The starting design was a nanobody modelled against the universal stress protein UspA from Youngiibacter. Its CDR2 lay against a target helix, CDR1 and CDR3 met neighbouring loops, and part of its framework joined the interface.

Target sequence: MYKKILVATDGSDYSKRAFEVALEMAKRFQSELEILHVIQDYMKGESNVEVRITKEQVEAVSKEIMERTKGEADTGEISITTKTAFGYPASVIIEEANFGFDLVVMGTKGHGPWGGAIMGSVTQRVAGATVCPVLVVK

Starting nanobody: EVQLVESGGGLVQAGGSLRLFCAASGFTLKTYSMAWLRQAPGKRREWVALILLYGTKLYADSVKDRFTISRDNAKNTVSLQMNSLKPEDTAIYFCARIGNIVFDLWGQGTQVTVSS

Predicted complex (target, then binder):
């Protein structure tokens, strides 16, 4: 049970707590763990095309988020992979979860990858739409 | 009103130093990634330095090791320390806030002129 666990993160303290819970579960169930970070892609919106965010900047954001999410946690012998994807966060998380994951673990709130407060609407949409169980960590 | 206001520009001789400041009003700067960009005469606007939400700093290759971006959350400002200035650094310098994936707020810019 729970062979593959998906943790969605945006680097917030909520996401870090969600990761810690998921890691503890993975240790007990000997699960594989994937940490998913979604970068919302507004480039198709094209309202501000004068100066674009570079690939280097995107990679740096993802690295910062993954490092903050894992923090100083002792991952032990757990198989952990990281994945950065582009798109609308709820949609990407739902799509990823439907490819062989047994559990999704998420925080209740978060922020955008570059900053700015966001509400917990991503978590609500994921919980309402995925076919596997969703564990929401407060 | 949400705005960014740059200051600290001026004329400086090559090899000199200059510190630019960007004051944010109408929002809390610490909750955003912030950038400095510049536009030289006849050229496209280009990024110079970036400070990410949790403090990671990035620099364009052309200014690496000479420029330092910093954030002062108490004063709600971001700054750019520019050392070893070259005539090629002459430009209008802009402070920008990064919204989701795009720059969504810009200052009016401050002129930096580096003479030989």
């Amino acid at each position: 049970m729970y062979k593959k666990i998906l943790v969605a993160t945006d680097g917030s303290d909520y996401s870090k707590r969600a990761f810690e819970v998921a890691l503890e579960m993975a240790k007990r169930f000997q699960s594989e763990l994937e940490i998913l970070h979604v970068i919302q892609d507004y480039m198709k919106g094209e309202s501000n095309v004068e100066v674009r965010i570079t690939k280097e900047q995107v990679e740096a954001v993802s690295k910062e988020i993954m490092e903050r999410t894992k923090g100083e946690a002792d991952t032990g012998e757990i198989s952990i992979t990281t994945k950065t994807a582009f798109g609308y966060p709820a949609s990407v998380i739902i799509e990823e979860a439907n490819f062989g994951f047994d559990l999704v673990v998420m925080g209740t709130k978060g922020h955008g990858p570059w900053g700015g407060a966001i509400m917990g609407s991503v978590t609500q949409r994921v919980a309402g739409a995925t076919v596997c169980p969703v564990l929401v960590v407060k | 009103e949400v705005q960014l206001v740059e200051s600290g520009g001026g004329l400086v001789q090559a090899g000199g130093s200059l510190r630019l400041f960007c004051a944010a009003s109408g929002f809390t700067l610490k909750t955003y990634s912030m950038a400095w960009l510049r536009q030289a005469p006849g050229k496209r606007r280009e990024w110079v330095a970036l400070i990410l939400l949790y403090g990671t700093k990035l620099y364009a290759d052309s200014v690496k090791d000479r420029f330092t971006i910093s954030r002062d959350n108490a004063k709600n400002t971001v700054s750019l320390q520019m050392n070893s200035l070259k005539p090629e650094d002459t430009a209008i310098y802009f402070c920008a806030r990064i919204g989701n994936i795009v720059f969504d707020l810009w200052g009016q810019g401050t002129q930096v002129t580096v003479s030989s």

Numbering is sequential along each chain and follows no antibody scheme. Binder L52, Y54, T56 and L58 lined the target helix spanning Q57 to R68. CDR1 met the target loop around W114, while binder L37, R45 and F103 gathered around target V51. All structures and effects on binding were computed, and none was measured.

## Design 1: L52F+L53G+N100Q

In CDR2, L52 had packed against target A60, V61, E64 and W114, and L53 against target H111 and G115. In CDR3, N100 had hydrogen-bonded to target Y42 and W114. With the three replacements, predicted affinity worsened. No reliable pose emerged, so the loss could not be traced to a particular contact.

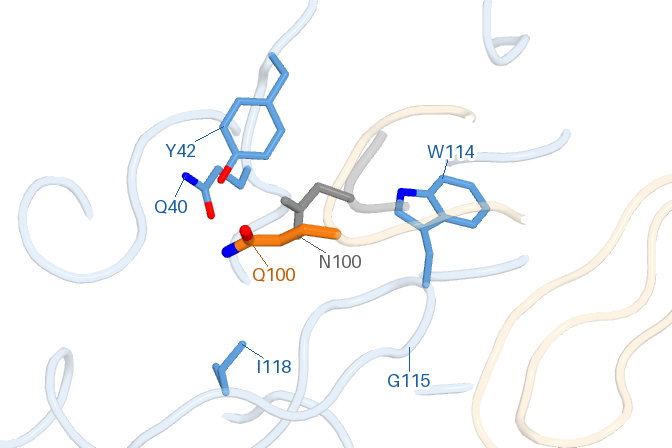
N100Q overlaid on the earlier pose near target Q40, Y42 and W114, with the old side chain gray, the new one orange and target residues blue. In every panel, a dashed line is a polar contact in that particular model; some don't hold up in repeat predictions, and the text doesn't count them.

## Design 2: S33L+L52T+I101F

S33 in CDR1 had hydrogen-bonded to the backbone of target W114, binder L52 had rested on the helix, and I101 in CDR3 had touched target D41 and M43. The target was predicted to find this design a looser partner. Its placement was uncertain, although leucine could not have kept serine's side-chain hydrogen bond.

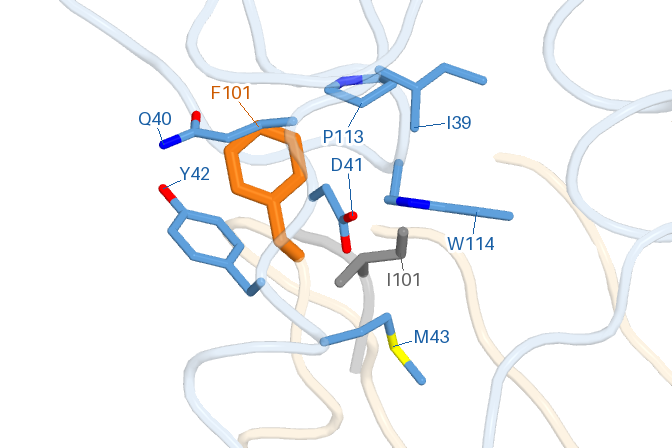
I101F overlaid on the earlier pose near target D41, Y42 and M43.

## Design 3: L53E+Y54F+N100L

Binder Y54 had nestled among target G11, E64, I65, R68 and H111, hydrogen-bonding to H111. Binder L53 had also touched H111, and N100 had bonded to target Y42. The replacements seemed to diminish computed affinity. The model gave no dependable arrangement; removing two hydrogen-bonding groups while adding a charge may have been costly.

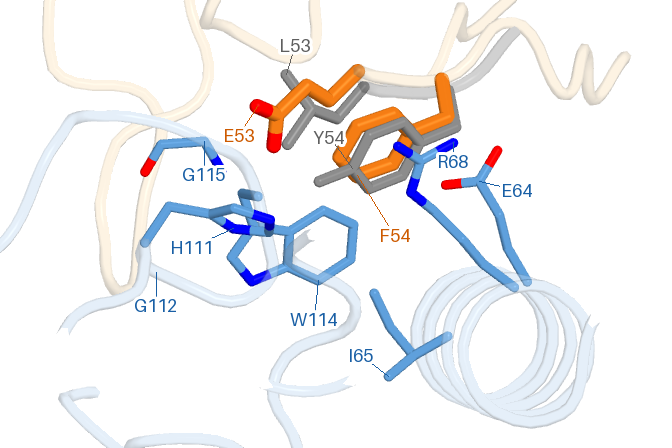
L53E+Y54F overlaid on the earlier pose near target E64, R68 and H111.

## Design 4: G55A

G55 in CDR2 had only grazed target E64. Applied to the best design so far, still the starting one, G55A disfavored predicted binding and left the pose unresolved. Glycine allows backbone angles that other residues find difficult, so even an added methyl may have strained the loop.

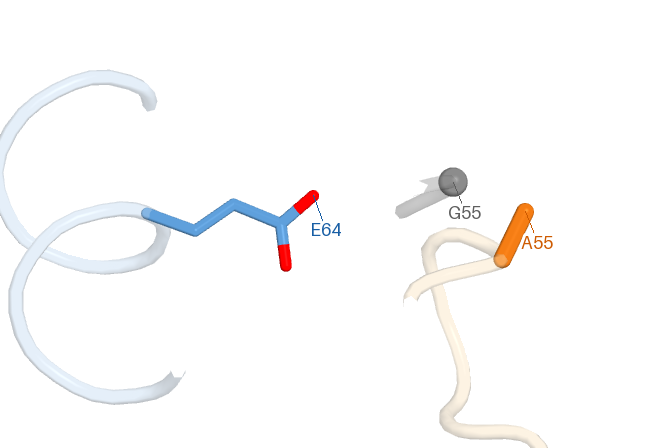
G55A beside target E64.

## Design 5: N100E

Binder N100 had packed against and hydrogen-bonded to target Y42, with its backbone bonded to target W114. With glutamate there, modelled affinity fell. No new contacts could be trusted, but a longer, negatively charged side chain plausibly fitted poorly between these aromatic residues.

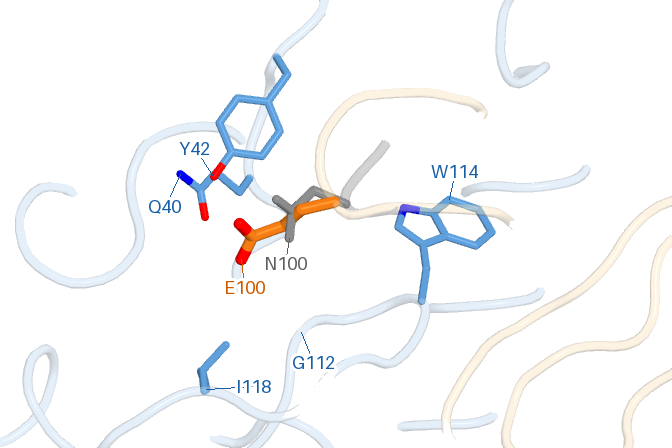
N100E overlaid on the earlier pose near target Q40, Y42 and W114.

## Design 6: L58Y+N100Y+I101M

L58 in CDR2 had leaned on target Q57 and A60, while binder N100 and I101 had covered target D41 to M43. These replacements were expected to make a looser partner. The complex was poorly defined, and crowding by the two new rings was only one possible cause.

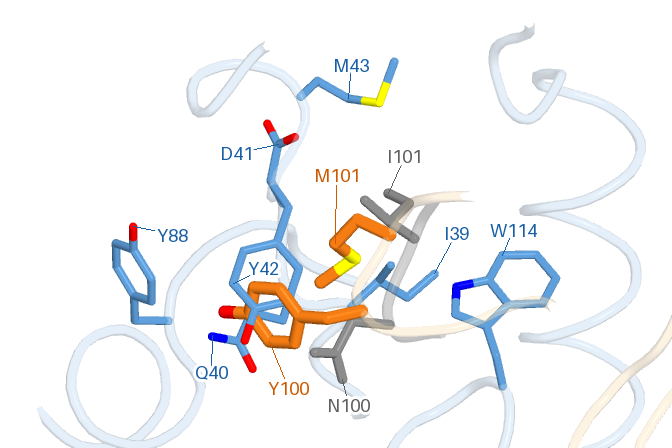
N100Y+I101M overlaid on the earlier pose near target D41, Y42, M43 and W114.

## Design 7: L50F+L52E+G55R

All three CDR2 positions had faced the helix: L50 at target Q57, L52 around target V61, and G55 just reaching target E64. The combination appeared to reduce predicted affinity, with no clear binding geometry. Glutamate may have been unsuitable at binder position 52, since burying a charge against nonpolar side chains is costly.

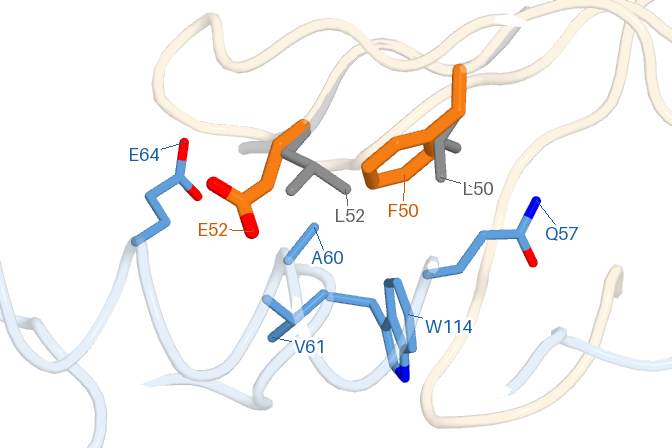
L50F+L52E overlaid on the earlier pose near target Q57, A60, V61 and E64.

## Design 8: L58F

Binder L58 had contacted target Q57 and A60. Introduced alone, L58F disfavored modelled binding, and the nanobody could not be placed reliably. Both side chains are hydrophobic, which suggested that the ring's size or shape was the difficulty.

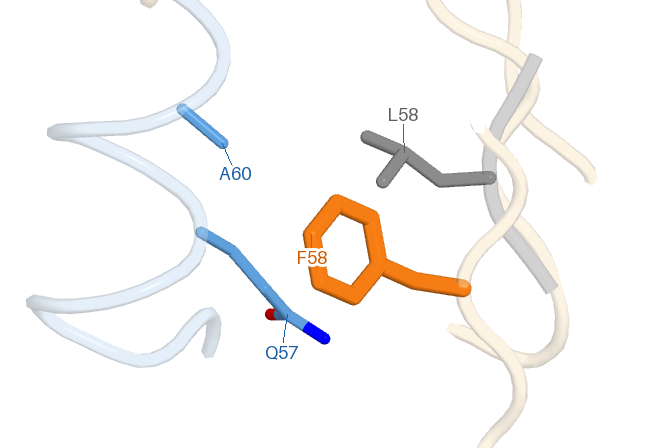
L58F beside target Q57 and A60.

## Design 9: L58Q+I98T+I101A

Binder L58 had met the helix, I98 had rested against target W114, and I101 against target D41 and M43. Predicted affinity declined. No convincing pose was found, but each replacement removed nonpolar surface, which could have weakened packing. The starting design remained the best so far.

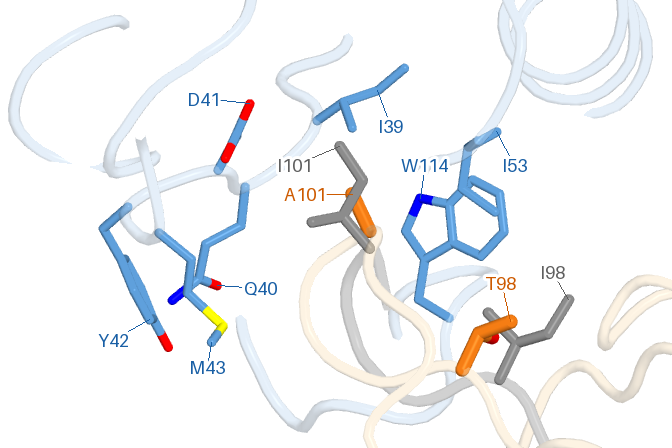
I98T+I101A near target D41, M43, I53 and W114.

## Design 10: Y54W+L58I+F103Y

Binder Y54 had sat between the helix and target H111, L58 against target Q57 and A60, and F103 in CDR3 against target V51 and I53. The target was predicted to find this an essentially unchanged partner, and the replacements were not kept.

Binder W54 touched target G11, I65, R68 and P113 but lacked the earlier hydrogen bonds to E64 and H111. Binder I58 retained target A60, Y103 added target R52, and binder L53 lost target G115. Gains and losses may have cancelled.

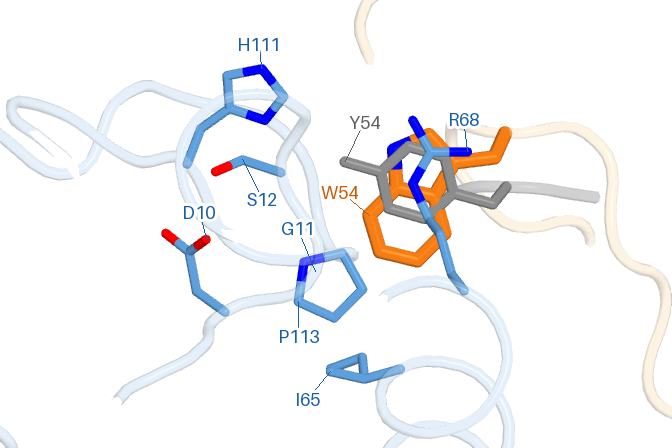
Y54W among target G11, I65, R68, H111 and P113.

## Design 11: G99L

G99 in CDR3 had made only glancing contact with target W114. G99L seemed to enhance predicted affinity greatly, and this became the best design so far.

The leucine itself found no consistent target contact, but the pose shifted. Binder I101 gained a backbone-to-backbone hydrogen bond with target I53, while target E64 gained a bond from the binder's L53 backbone and packing from T56. CDR1 lost its backbone-to-backbone bonds with target W114 and G116, and Y32 left G116. Leucine probably acted indirectly, perhaps by restricting the shape of CDR3.

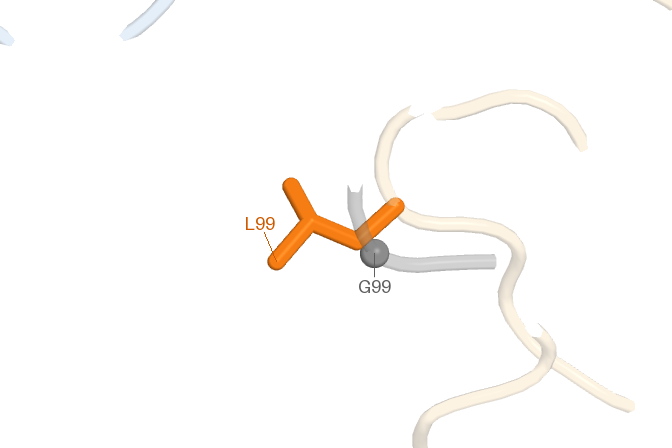
G99L, with no target residue close enough to be drawn.

## Design 12: T31S+L52S+F103P

In the shifted pose, binder T31 had brushed target H111, and L52 had covered target A60, V61 and E64. Binder F103 had lain along target V51 to I53, bonding backbone to backbone with V51. Applied to the G99L design, the replacements strongly disfavored predicted binding.

No trustworthy pose remained. Proline lacks both the ring and a backbone NH, and serine offers little nonpolar surface, so F103P and L52S were both plausible causes.

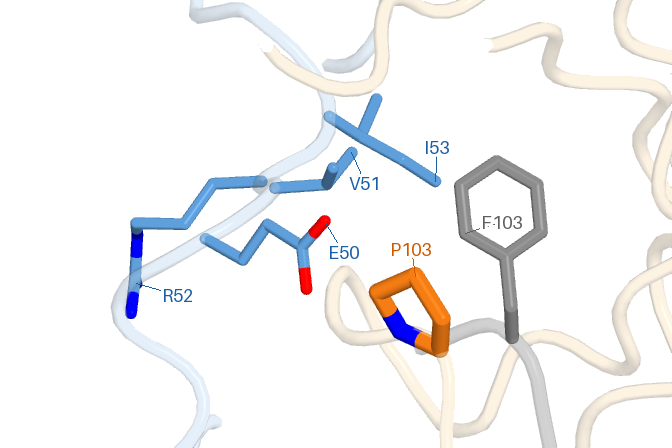
F103P beside target V51, R52 and I53.

## Design 13: L52I+L53Y+I101F

Binder L52 had sat on the helix, and L53 had contacted target E64 and H111. Binder I101 had fitted against target I39, I53 and V58. Computed affinity dropped sharply. The pose was too uncertain to explain why, though altered branching and two added rings may have disturbed a close fit.

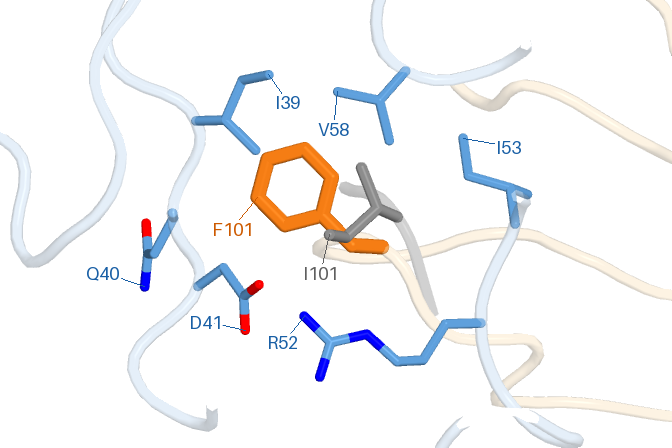
I101F overlaid on the earlier pose near target I39, I53 and V58.

## Design 14: I98V+N100G+F103Y

Within CDR3, I98 had touched target I53, N100 target Q40, and F103 target V51 to I53. The replacements were predicted to make a tighter partner, and all were carried forward with G99L.

Binder V98 and Y103 preserved their predecessors' contacts, while G100 only skimmed target I39, Q40 and I53. Elsewhere, binder K30 and Y54 gained hydrogen bonds to target H111 and D10 respectively, I101 reached target F86, and T56 lost its packing against target E64. Smaller residues may have let CDR3 settle better, but no replacement was tested alone.

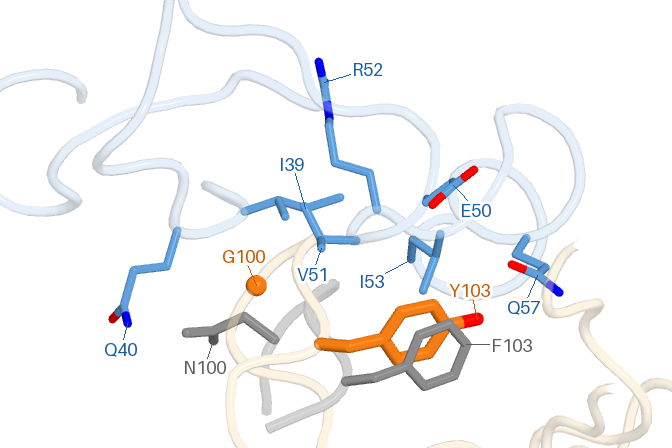
N100G+F103Y near target I39, Q40, V51, R52 and I53.

## Design 15: L53N+Y54W+I101L

Binder L53 had rested on target H111, and Y54 had hydrogen-bonded to target D10, G11, S12, E64 and H111. Binder I101 had touched target D41, I53 and F86. The combination appeared to enhance modelled affinity and became the best design so far.

Binder N53 hydrogen-bonded to the backbone of target H111 and G112. W54 packed among target G11, E64, I65, R68 and P113 and bonded to E64. L101 met target I39, D41 and F86, keeping the backbone bond to I53. Binder S33 gained a bond to target P113, though some helix packing and the K30 bond were lost. Asparagine's amide plausibly suited the loop's exposed backbone, but the gain belonged to the set.

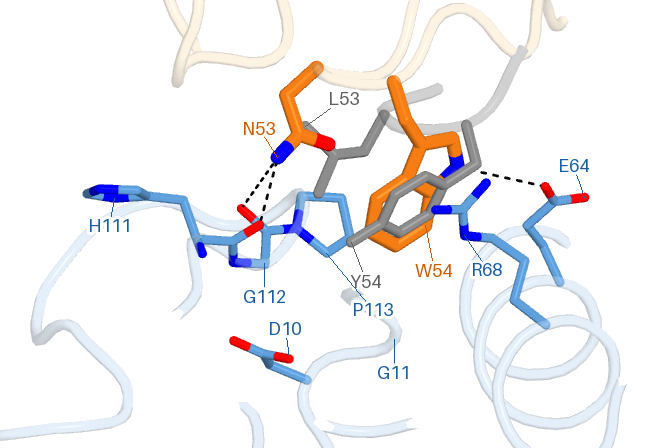
L53N+Y54W near target G11, E64, H111, G112 and P113.

## Design 16: K30S+T31D+L99R

In CDR1, K30 had held no lasting contact and T31 had touched target H111. Binder L99 had by now settled against target Y42 and G115. Applied to the best design so far, the replacements disfavored predicted binding and were dropped.

Binder S30 still lacked a stable partner, D31 kept target H111, and Y103 gained target R52. Binder R99 kept target Y42 but lost G115. That lost packing, or the cost of bringing new charges into the interface, may have contributed.

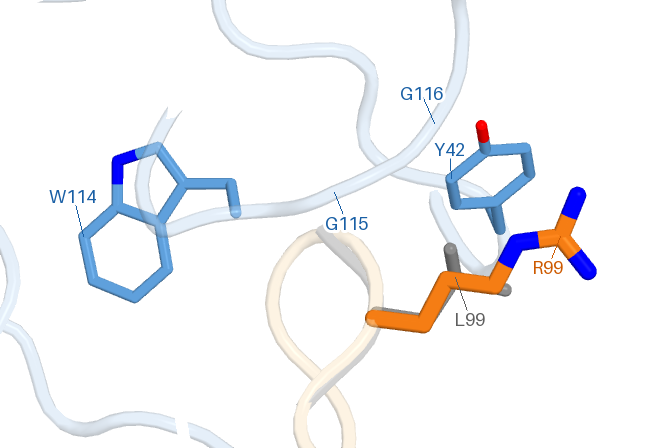
L99R near target Y42, W114 and G115.

## The resulting design and what the target favored

Design 15 was best overall, carrying L53N+Y54W+I98V+G99L+N100G+I101L+F103Y. Its predicted binding was far better than the start's, and its interface was modelled with confidence.

Final nanobody: EVQLVESGGGLVQAGGSLRLFCAASGFTLKTYSMAWLRQAPGKRREWVALILNWGTKLYADSVKDRFTISRDNAKNTVSLQMNSLKPEDTAIYFCARVLGLVYDLWGQGTQVTVSS

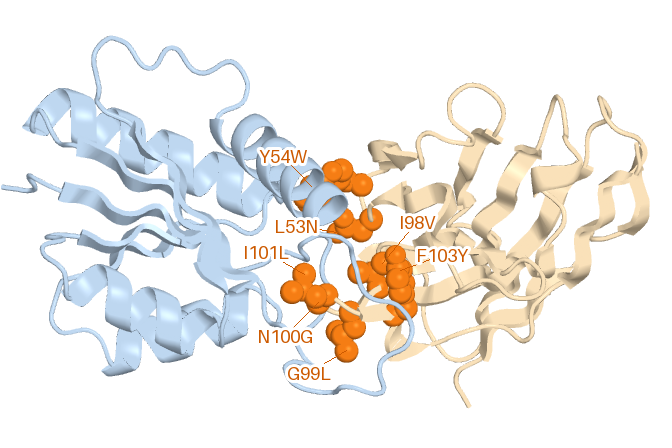
The whole final complex, with the target pale blue, the binder pale orange and side chains that differ from the start as orange spheres.

In CDR2, the predictions favored leucine at 52 against target V61 and P113, and a large aromatic at 54 between the helix and nearby loops. Polar partners completed this patch, with binder N53 bonding to the backbone of target H111 and G112, and T56 to target E64. Glycine at 55 and an aliphatic side chain at 58 were worth preserving.

In CDR3, they favored leucine at 99, the only gain isolated to one replacement, flanked by compact V98 and G100. Position 101 suited a branched aliphatic residue near target I39 and F86, with its backbone paired to target I53. An aromatic at 103 covered target V51 and I53, supported at V51 by framework L37, R45 and W106.

The clearest things to avoid were G55A, L58F and N100E, each predicted to weaken the starting design on its own. Polar residues at binder position 52, arginine at 99, phenylalanine at 101 and proline at 103 appeared only in unfavorable combinations, so the predictions argued against them less directly.